# Mutating a minibinder against RsgA

The target is the CP-type G domain of the small ribosomal subunit biogenesis GTPase RsgA from Porphyromonas gingivalis.

Target sequence: LSKESHILGANLDAAVLVCTINDPVTTTVFIDRFLATAEAYRVPVILVFNKIDCYTQEDRLQLDRLSAVYTAIGYPCCHVSAITGEGLPDLKSLLDGKLTLLAGHSGVGKSSLINALIPHADLRTGAISQAHHTGMHTTTFSQMIDFPDLSPGSALIDTPGIKGF

Starting binder sequence: MSKIEKIIRLITKGIKRGEGLELFGADTPEEALEKYIEADADVYALALGKTEDEVIEMMRNIYKEKN

Here is the predicted structure of the unmutated complex.
Amino acid sequence: LSKESHILGANLDAAVLVCTINDPVTTTVFIDRFLATAEAYRVPVILVFNKIDCYTQEDRLQLDRLSAVYTAIGYPCCHVSAITGEGLPDLKSLLDGKLTLLAGHSGVGKSSLINALIPHADLRTGAISQAHHTGMHTTTFSQMIDFPDLSPGSALIDTPGIKGF
Amino acid sequence: MSKIEKIIRLITKGIKRGEGLELFGADTPEEALEKYIEADADVYALALGKTEDEVIEMMRNIYKEKN
Repeated sequence: LSKESHILGANLDAAVLVCTINDPVTTTVFIDRFLATAEAYRVPVILVFNKIDCYTQEDRLQLDRLSAVYTAIGYPCCHVSAITGEGLPDLKSLLDGKLTLLAGHSGVGKSSLINALIPHADLRTGAISQAHHTGMHTTTFSQMIDFPDLSPGSALIDTPGIKGF
Repeated sequence: MSKIEKIIRLITKGIKRGEGLELFGADTPEEALEKYIEADADVYALALGKTEDEVIEMMRNIYKEKN
């Protein structure tokens, strides 16, 4: 497994995989491999298709087709725009009470989505490290962001973009 | 069929169609399949309660299926 897929073995309640139909294209092989790894670690996944404010009618048809496939397998799919706020209330309700990993490759709009979900977020750095006799770190979380308006324990863990999953 | 098996099937068929070459760092679908097996079969074996050899055979059989 890639180094970034190892995070799925952490103590998480869920993962969100942020995808886009275009700009950039999130390939189905990328999505599918993330899902298979999450199933192996028993982490529930919510698929989030972002940037729908930019989608053409052709993009919407492709989105509906992909969502139907993943919904039939058993994955919740949210269609959202971090810009307009469409779909965010439904997504937010799925995150209530959960420690959730926020994943997705570069360009899918993770930062904009975080800002839309938690406007005025106070960022804190969370780290899990294994200290050796030599003082080496082996694992870190880069950011943890609490939901101030959801149930206690509701938080996002933000990771750097994942390209080599 | 479990979720993980459905998804493994989706990935493997996509590889056969030539998808995922960049993701797996491969030049051909056959090379991509071997890299996929090498990377993930042990984790799948643990998750499915099967031996690694059983999972590898499953993945190879899916790859060989007619479209």

All structures and binding outcomes here are computed rather than measured, and they may be mistaken.

## Round 1: K3->H

Does the binder mutation K3->H sacrifice binding strength against the reference (the best design so far, initially the starting binder)?

Prediction: Yes, a great deal. In helix 1, binder K3 lies against target E39, I73, G74 and Y75 and hydrogen-bonds to the G74 backbone. With the shorter histidine, no reliable binding arrangement emerges, so the cause remains uncertain.

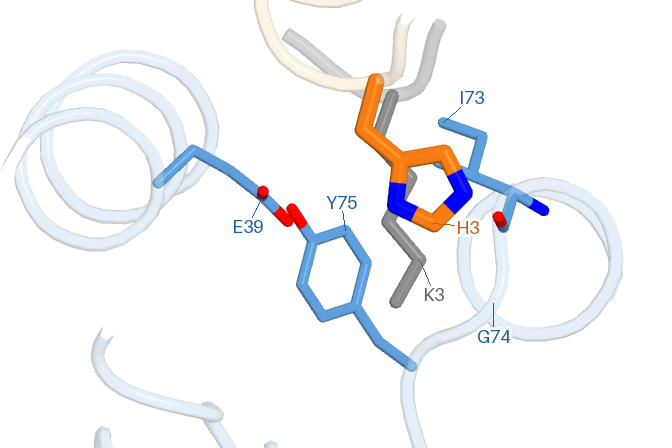
K3->H beside target E39, I73, G74 and Y75, with the old side chain gray, the new one orange and target residues blue. Dashes in these pictures mark polar contacts in a single prediction; the text follows the consensus of the predictions, so the two can differ.

## Round 2: A47->W

Does the A47->W variant gain or lose affinity for the target?

Prediction: It loses affinity. Alanine in helix 2 touches target A40, while tryptophan also reaches Y41, R42 and H133. The extra contact brings no benefit, perhaps because a large ring disturbs how the helix sits.

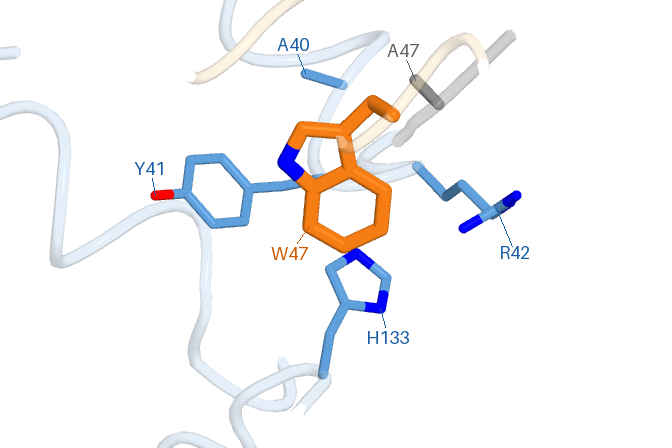
A47->W beside target A40, Y41, R42 and H133.

## Round 3: G20->D + D40->N

How does G20->D + D40->N affect this binder compared with the reference?

Prediction: It underperforms the reference. Loop residue 20, which only grazed target V29, gains a salt bridge to target R65. In helix 2, neutral N40 gives up the salt bridge to target R33, and the binder shifts. Neither mutation can be blamed alone.

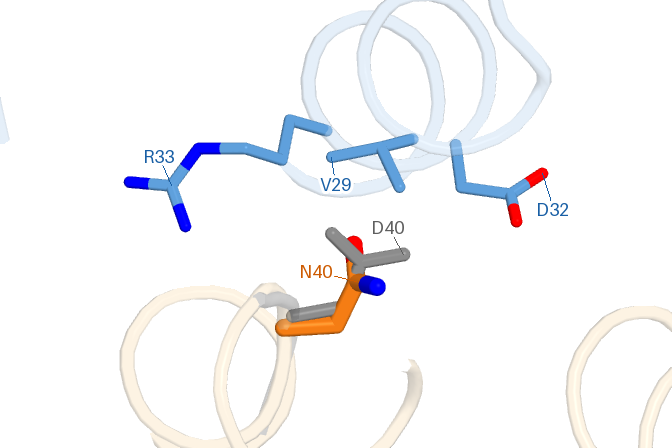
D40->N beside target V29, D32 and R33, with the old binder overlaid on the new pose.

## Round 4: F24->W

Can the F24->W variant out-bind the reference?

Prediction: No, it falls far short. Loop residue F24 rests on target R33, and tryptophan adds V29. However, binder K3, I4 and L10 lose contact with target I73, A40 and D32, respectively, suggesting that the larger ring unsettles helix 1.

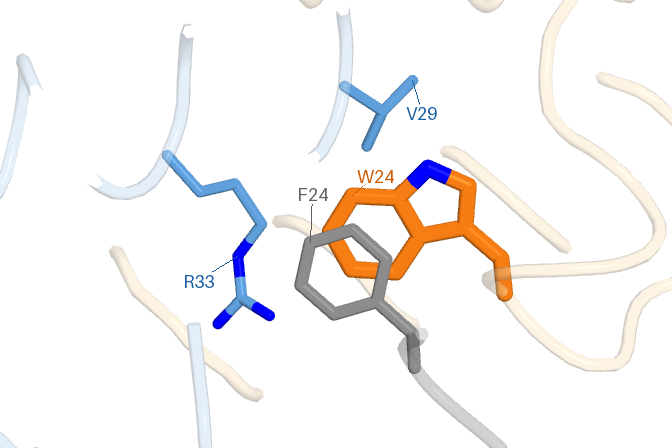
F24->W beside target V29 and R33.

## Round 5: K3->Y

Does K3->Y sacrifice binding strength?

Prediction: Yes, the loss is large. Tyrosine hydrogen-bonds to target Y75 in place of lysine's bond to the G74 backbone. Further along helix 1, binder I7 leaves target L35 and Y75, so the ring may fit at its neighbor's expense in this pose.

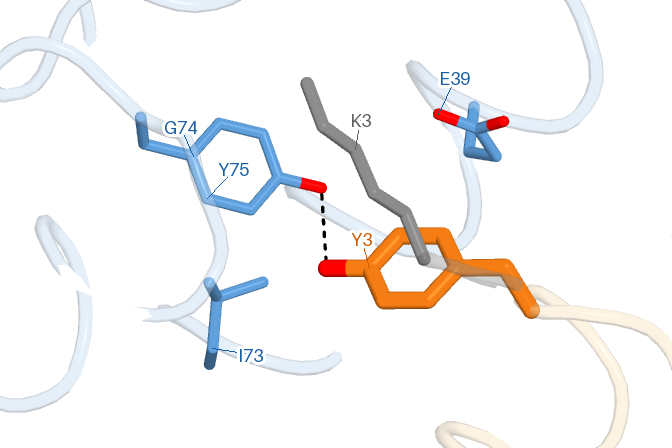
K3->Y beside target E39, I73, G74 and Y75.

## Round 6: L23->E

Does the L23->E variant gain or lose affinity?

Prediction: It gains affinity and becomes the reference. The binder's loop leucine lay against target V29 and F30. Glutamate keeps V29 and hydrogen-bonds to target T27, while binder F24 also reaches V29. Pairing a carboxylate with the threonine plausibly secures the loop.

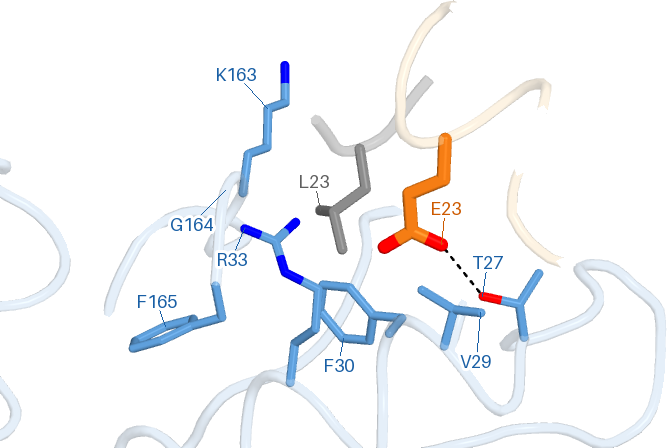
L23->E with nearby target residues, including T27, V29 and F30.

## Round 7: F24->Q

How does the binder fare with F24->Q?

Prediction: It roughly matches the reference, so F24 stays. The ring touched target V29 and R33, whereas glutamine finds no lasting partner. Binder E19 and Y36 pick up contact with V29, which may compensate.

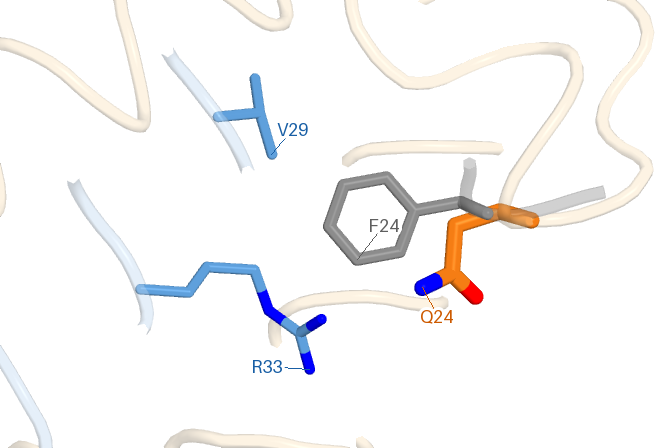
F24->Q beside target V29 and R33.

## Round 8: I4->F

Can the I4->F variant out-bind the reference?

Prediction: No, it ties, and I4 is retained. Both side chains reach from helix 1 to target A36, E39 and A40. This patch seems to accept a larger hydrophobic group without rewarding it.

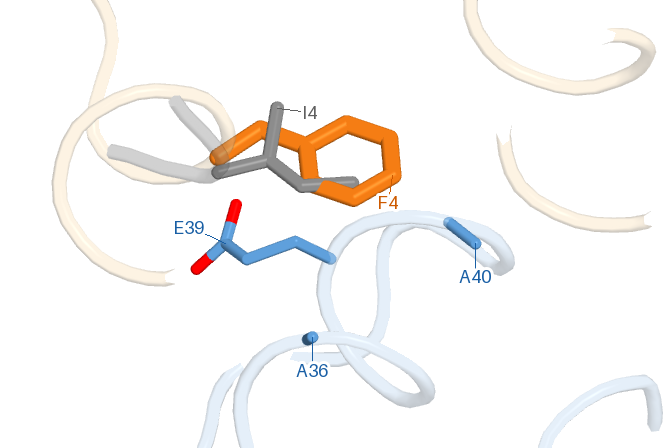
I4->F beside target A36, E39 and A40.

## Round 9: E23->T

Does E23->T cost binding strength?

Prediction: Probably, so E23 stays. Threonine keeps the loop against target V29 but lacks glutamate's hydrogen bond to T27. It may be too short to make that bond and too small to compensate through packing.

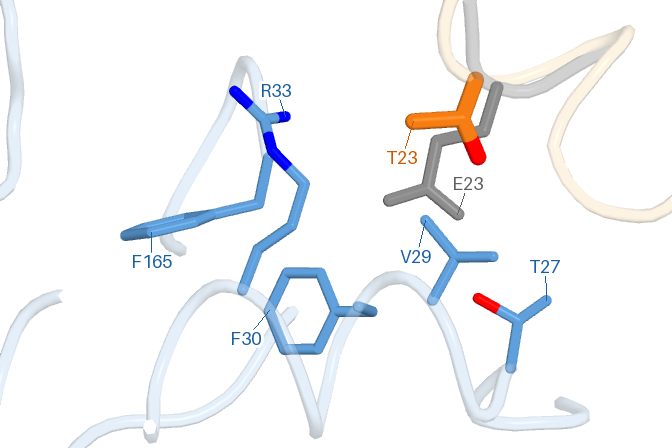
E23->T with nearby target residues, including T27, V29 and F30.

## Round 10: I7->L + F24->Y

Is affinity gained or lost with I7->L + F24->Y?

Prediction: Much affinity is lost. In helix 1, L7 keeps target D32, L35 and A36 but drops Y75. In the loop, Y24 keeps target V29 but drops R33. The altered branching, the added hydroxyl or both could be responsible.

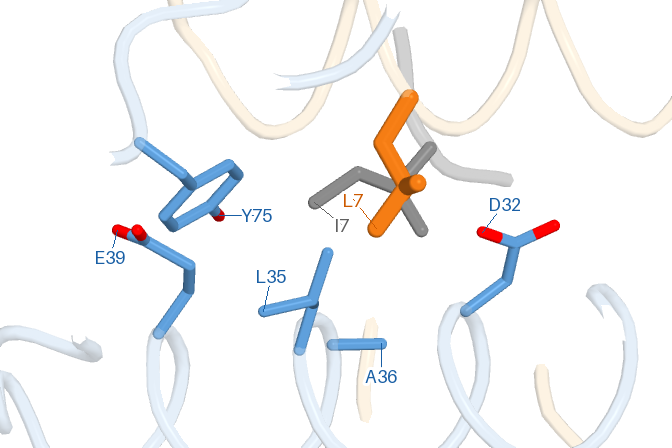
I7->L beside target D32, L35, A36, E39 and Y75.

## Round 11: I7->M

How does the I7->M variant compare with the reference?

Prediction: It performs about the same and is not adopted. Methionine keeps target L35 and A36 while exchanging D32 and Y75 for E39. A flexible hydrophobic chain apparently serves here, and the Y75 contact looks dispensable.

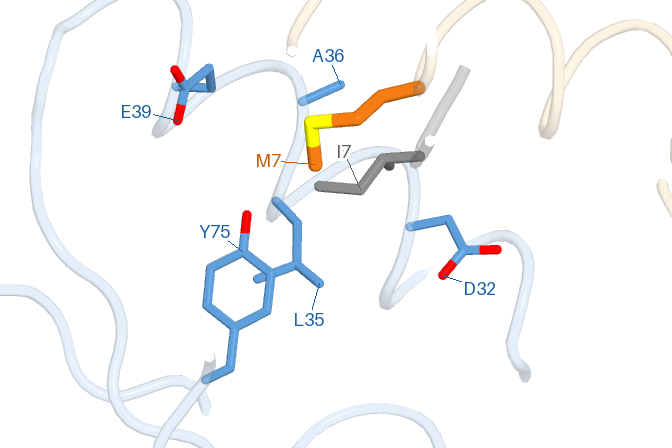
I7->M beside target D32, L35, A36, E39 and Y75.

## Round 12: G25->K + D40->M

Can the G25->K + D40->M variant out-bind the reference?

Prediction: Yes, it can, and both mutations carry forward. Loop residue 25 has no stable target partner before or after. M40 replaces the salt bridge to target R33 with packing across V29, D32 and R33. The binder shifts, bringing its I7 onto target I73 and drawing its I11 away from D32 and R33. A nonpolar chain may suit V29 and avoid repelling acidic D32, although its effect is not separated from that of K25.

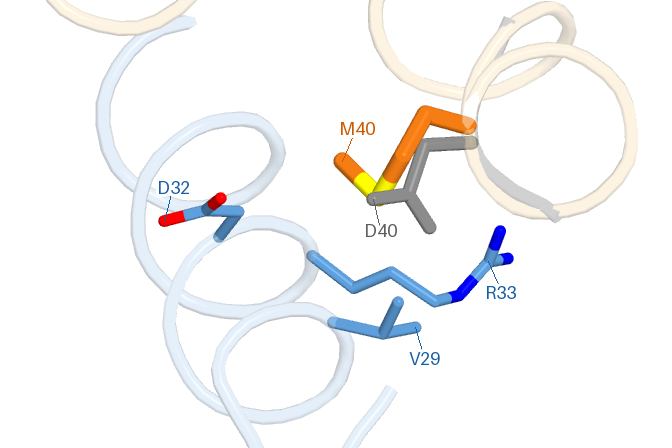
D40->M beside target V29, D32 and R33, with the old binder overlaid on the new pose.

## Round 13: K3->Y

Does K3->Y sacrifice binding strength in the current reference?

Prediction: No, strength is preserved, though K3 stays. Tyrosine now reproduces lysine's contacts with target E39, I73, G74 and Y75, including the backbone hydrogen bond. The contrast with round 5 suggests that tolerance for a mutation depends on the pose and surrounding sequence.

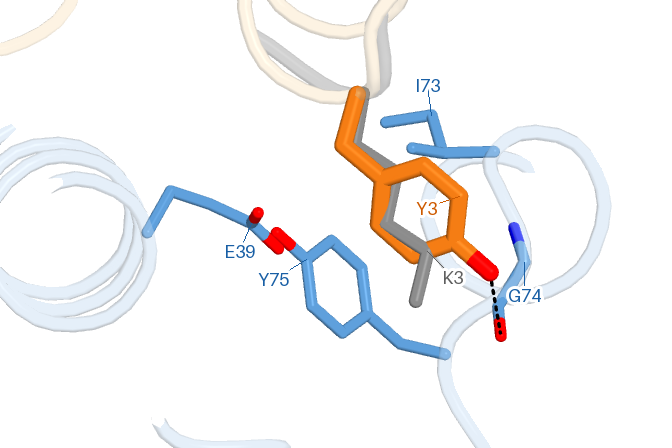
K3->Y beside target E39, I73, G74 and Y75.

## Round 14: M40->R + D42->Y

Does the M40->R + D42->Y variant gain or lose affinity?

Prediction: It loses heavily and cannot be placed reliably on the target. In the reference, M40 covers target V29, D32 and R33, and its helix 2 neighbor D42 forms a salt bridge with R33. Adding a positive charge near that arginine while removing its acidic partner is a plausible joint cause.

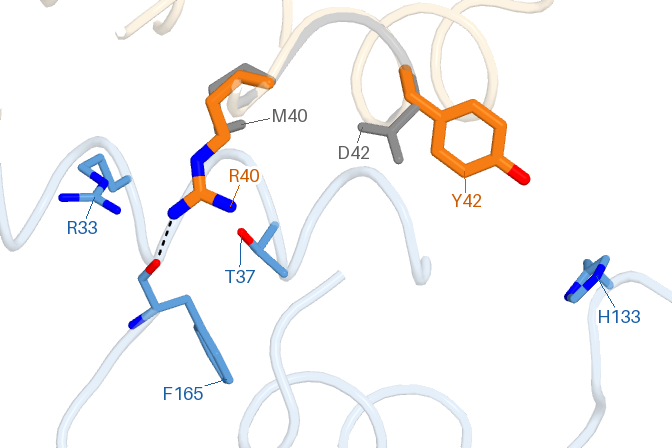
M40->R + D42->Y beside target R33, T37, H133 and F165, with the old binder overlaid on the new pose.

## Round 15: V43->E

What does V43->E do to this binder relative to the reference?

Prediction: It leaves the binder about level, and V43 remains. Valine in helix 2 touches target R33, A36 and T37. Glutamate forms a salt bridge with R33 and a hydrogen bond to T37, but lost packing and the cost of stripping water from a charge may cancel those gains.

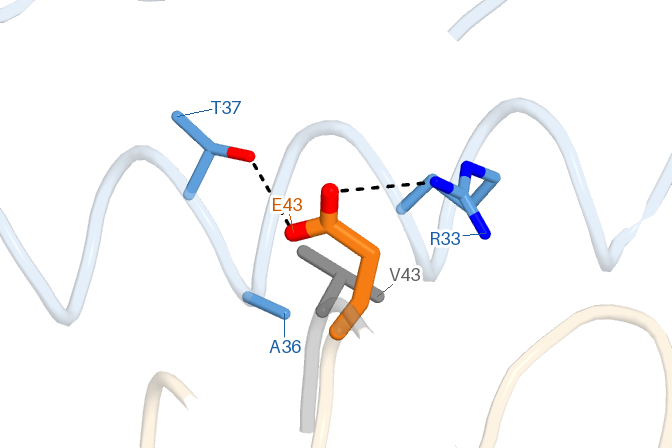
V43->E beside target R33, A36 and T37.

## Round 16: A47->F

Can the A47->F variant bind more tightly than the reference?

Prediction: No, it falls far short. Binder A47 sits against target A36, and phenylalanine leaves no convincing model of the complex. Together with round 2, this suggests that helix 2 has little room for a bulky ring here.

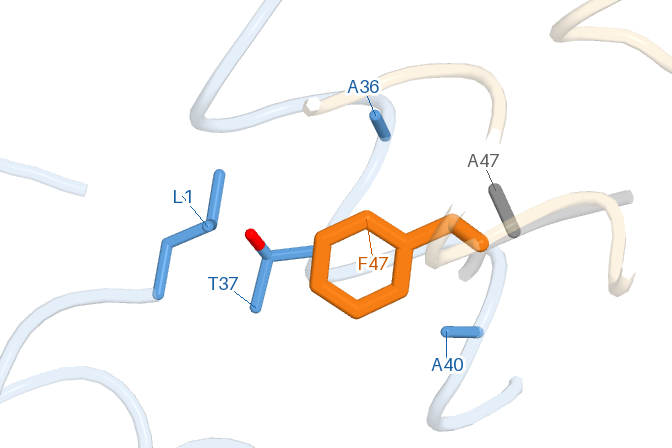
A47->F beside target L1, A36, T37 and A40.

## Round 17: I11->R

Does I11->R sacrifice binding strength?

Prediction: No, strength improves slightly, and R11 joins the reference. Isoleucine in helix 1 only brushed target D32, V69 and Y70. Arginine reaches target T28, forms a salt bridge with D32 and hydrogen-bonds to Y70. Binder Y36 loses its own hydrogen bond to D32, which may limit the gain.

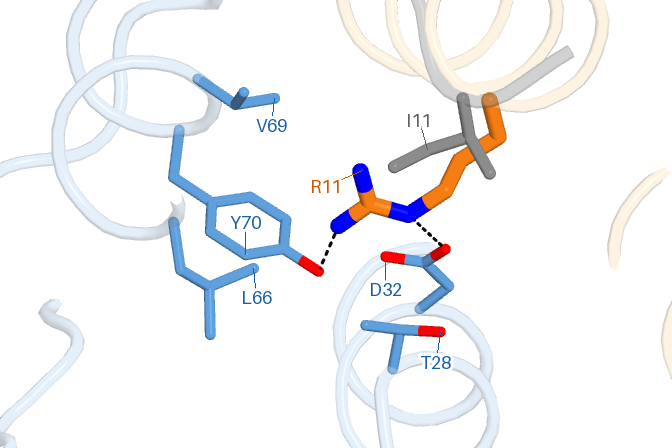
I11->R beside target T28, D32, L66, V69 and Y70.

## Round 18: E23->L + M40->F

Is affinity gained or lost with E23->L + M40->F?

Prediction: Affinity is gained, and both mutations are kept. Restoring leucine trades the loop's hydrogen bonds to target T28 and V29 for packing against T27 and V29. F40 covers target V29, D32 and R33 as methionine did, perhaps more snugly. Either mutation could drive the gain, so glutamate's advantage in round 6 may have faded with the new pose or simply be outweighed.

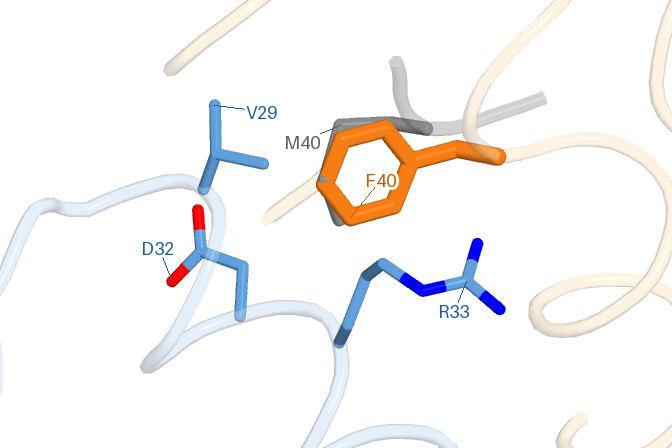
M40->F beside target V29, D32 and R33.

## Round 19: F24->I

How does F24->I affect this binder compared with the reference?

Prediction: It roughly matches the reference, which keeps F24. The ring touches target V29, while isoleucine makes no persistent contact. As in round 7, this loop contact appears replaceable.

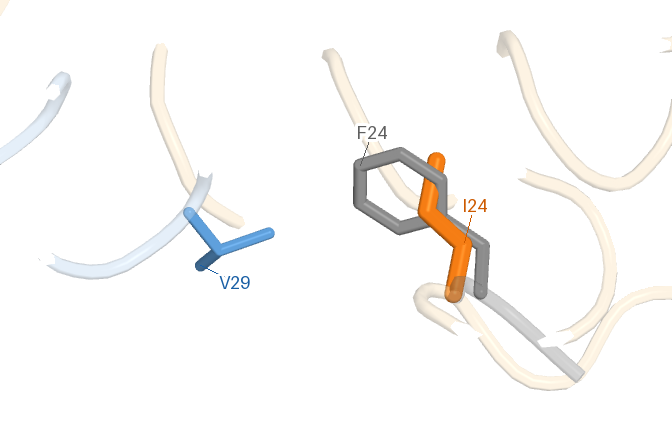
F24->I beside target V29.

## The overall best design

The design from round 18 is predicted to bind far better than the start, with a confidently modelled interface. Its net mutations are I11->R + G25->K + D40->F.

Final binder sequence: MSKIEKIIRLRTKGIKRGEGLELFKADTPEEALEKYIEAFADVYALALGKTEDEVIEMMRNIYKEKN

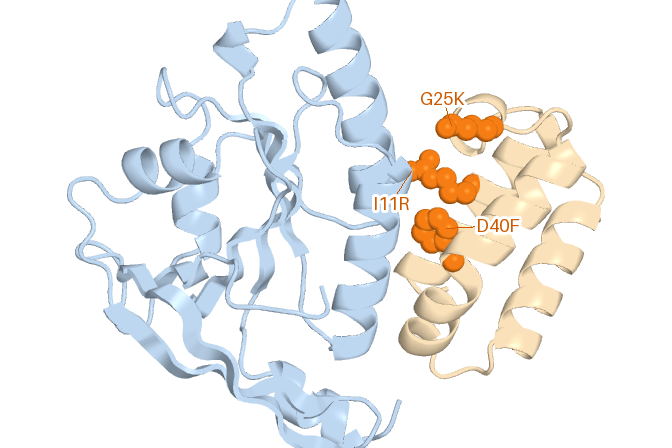
The whole final complex, with the target pale blue, the binder pale orange and side chains that differ from the start as orange spheres.

## What this target wants from a binder

The predictions favor two helices packed around the target stretch from V29 to E39. On binder helix 1, hydrophobic I4 and I7 cover target L35 and its surroundings, while K3 lies along target I73, G74 and Y75. On helix 2, a sizeable nonpolar residue at position 40 covers target V29, D32 and R33, though both gains involving it come from paired mutations. Binder V43, Y44 and a small A47 gather around target A36.

Complementary charges accompany this packing, with binder R11 meeting target D32 and binder D42 meeting target R33. Loop position 23 sits by target T27 and V29, using glutamate's hydrogen bonding in the earlier pose and leucine's packing in the final design.

The predictions disfavor large rings at binder position 47, tryptophan at 24 and histidine at 3, along with the pairs G20->D + D40->N, I7->L + F24->Y and M40->R + D42->Y. Threonine at 23 is probably also best avoided, and tyrosine at 3 is tolerated only in the later pose.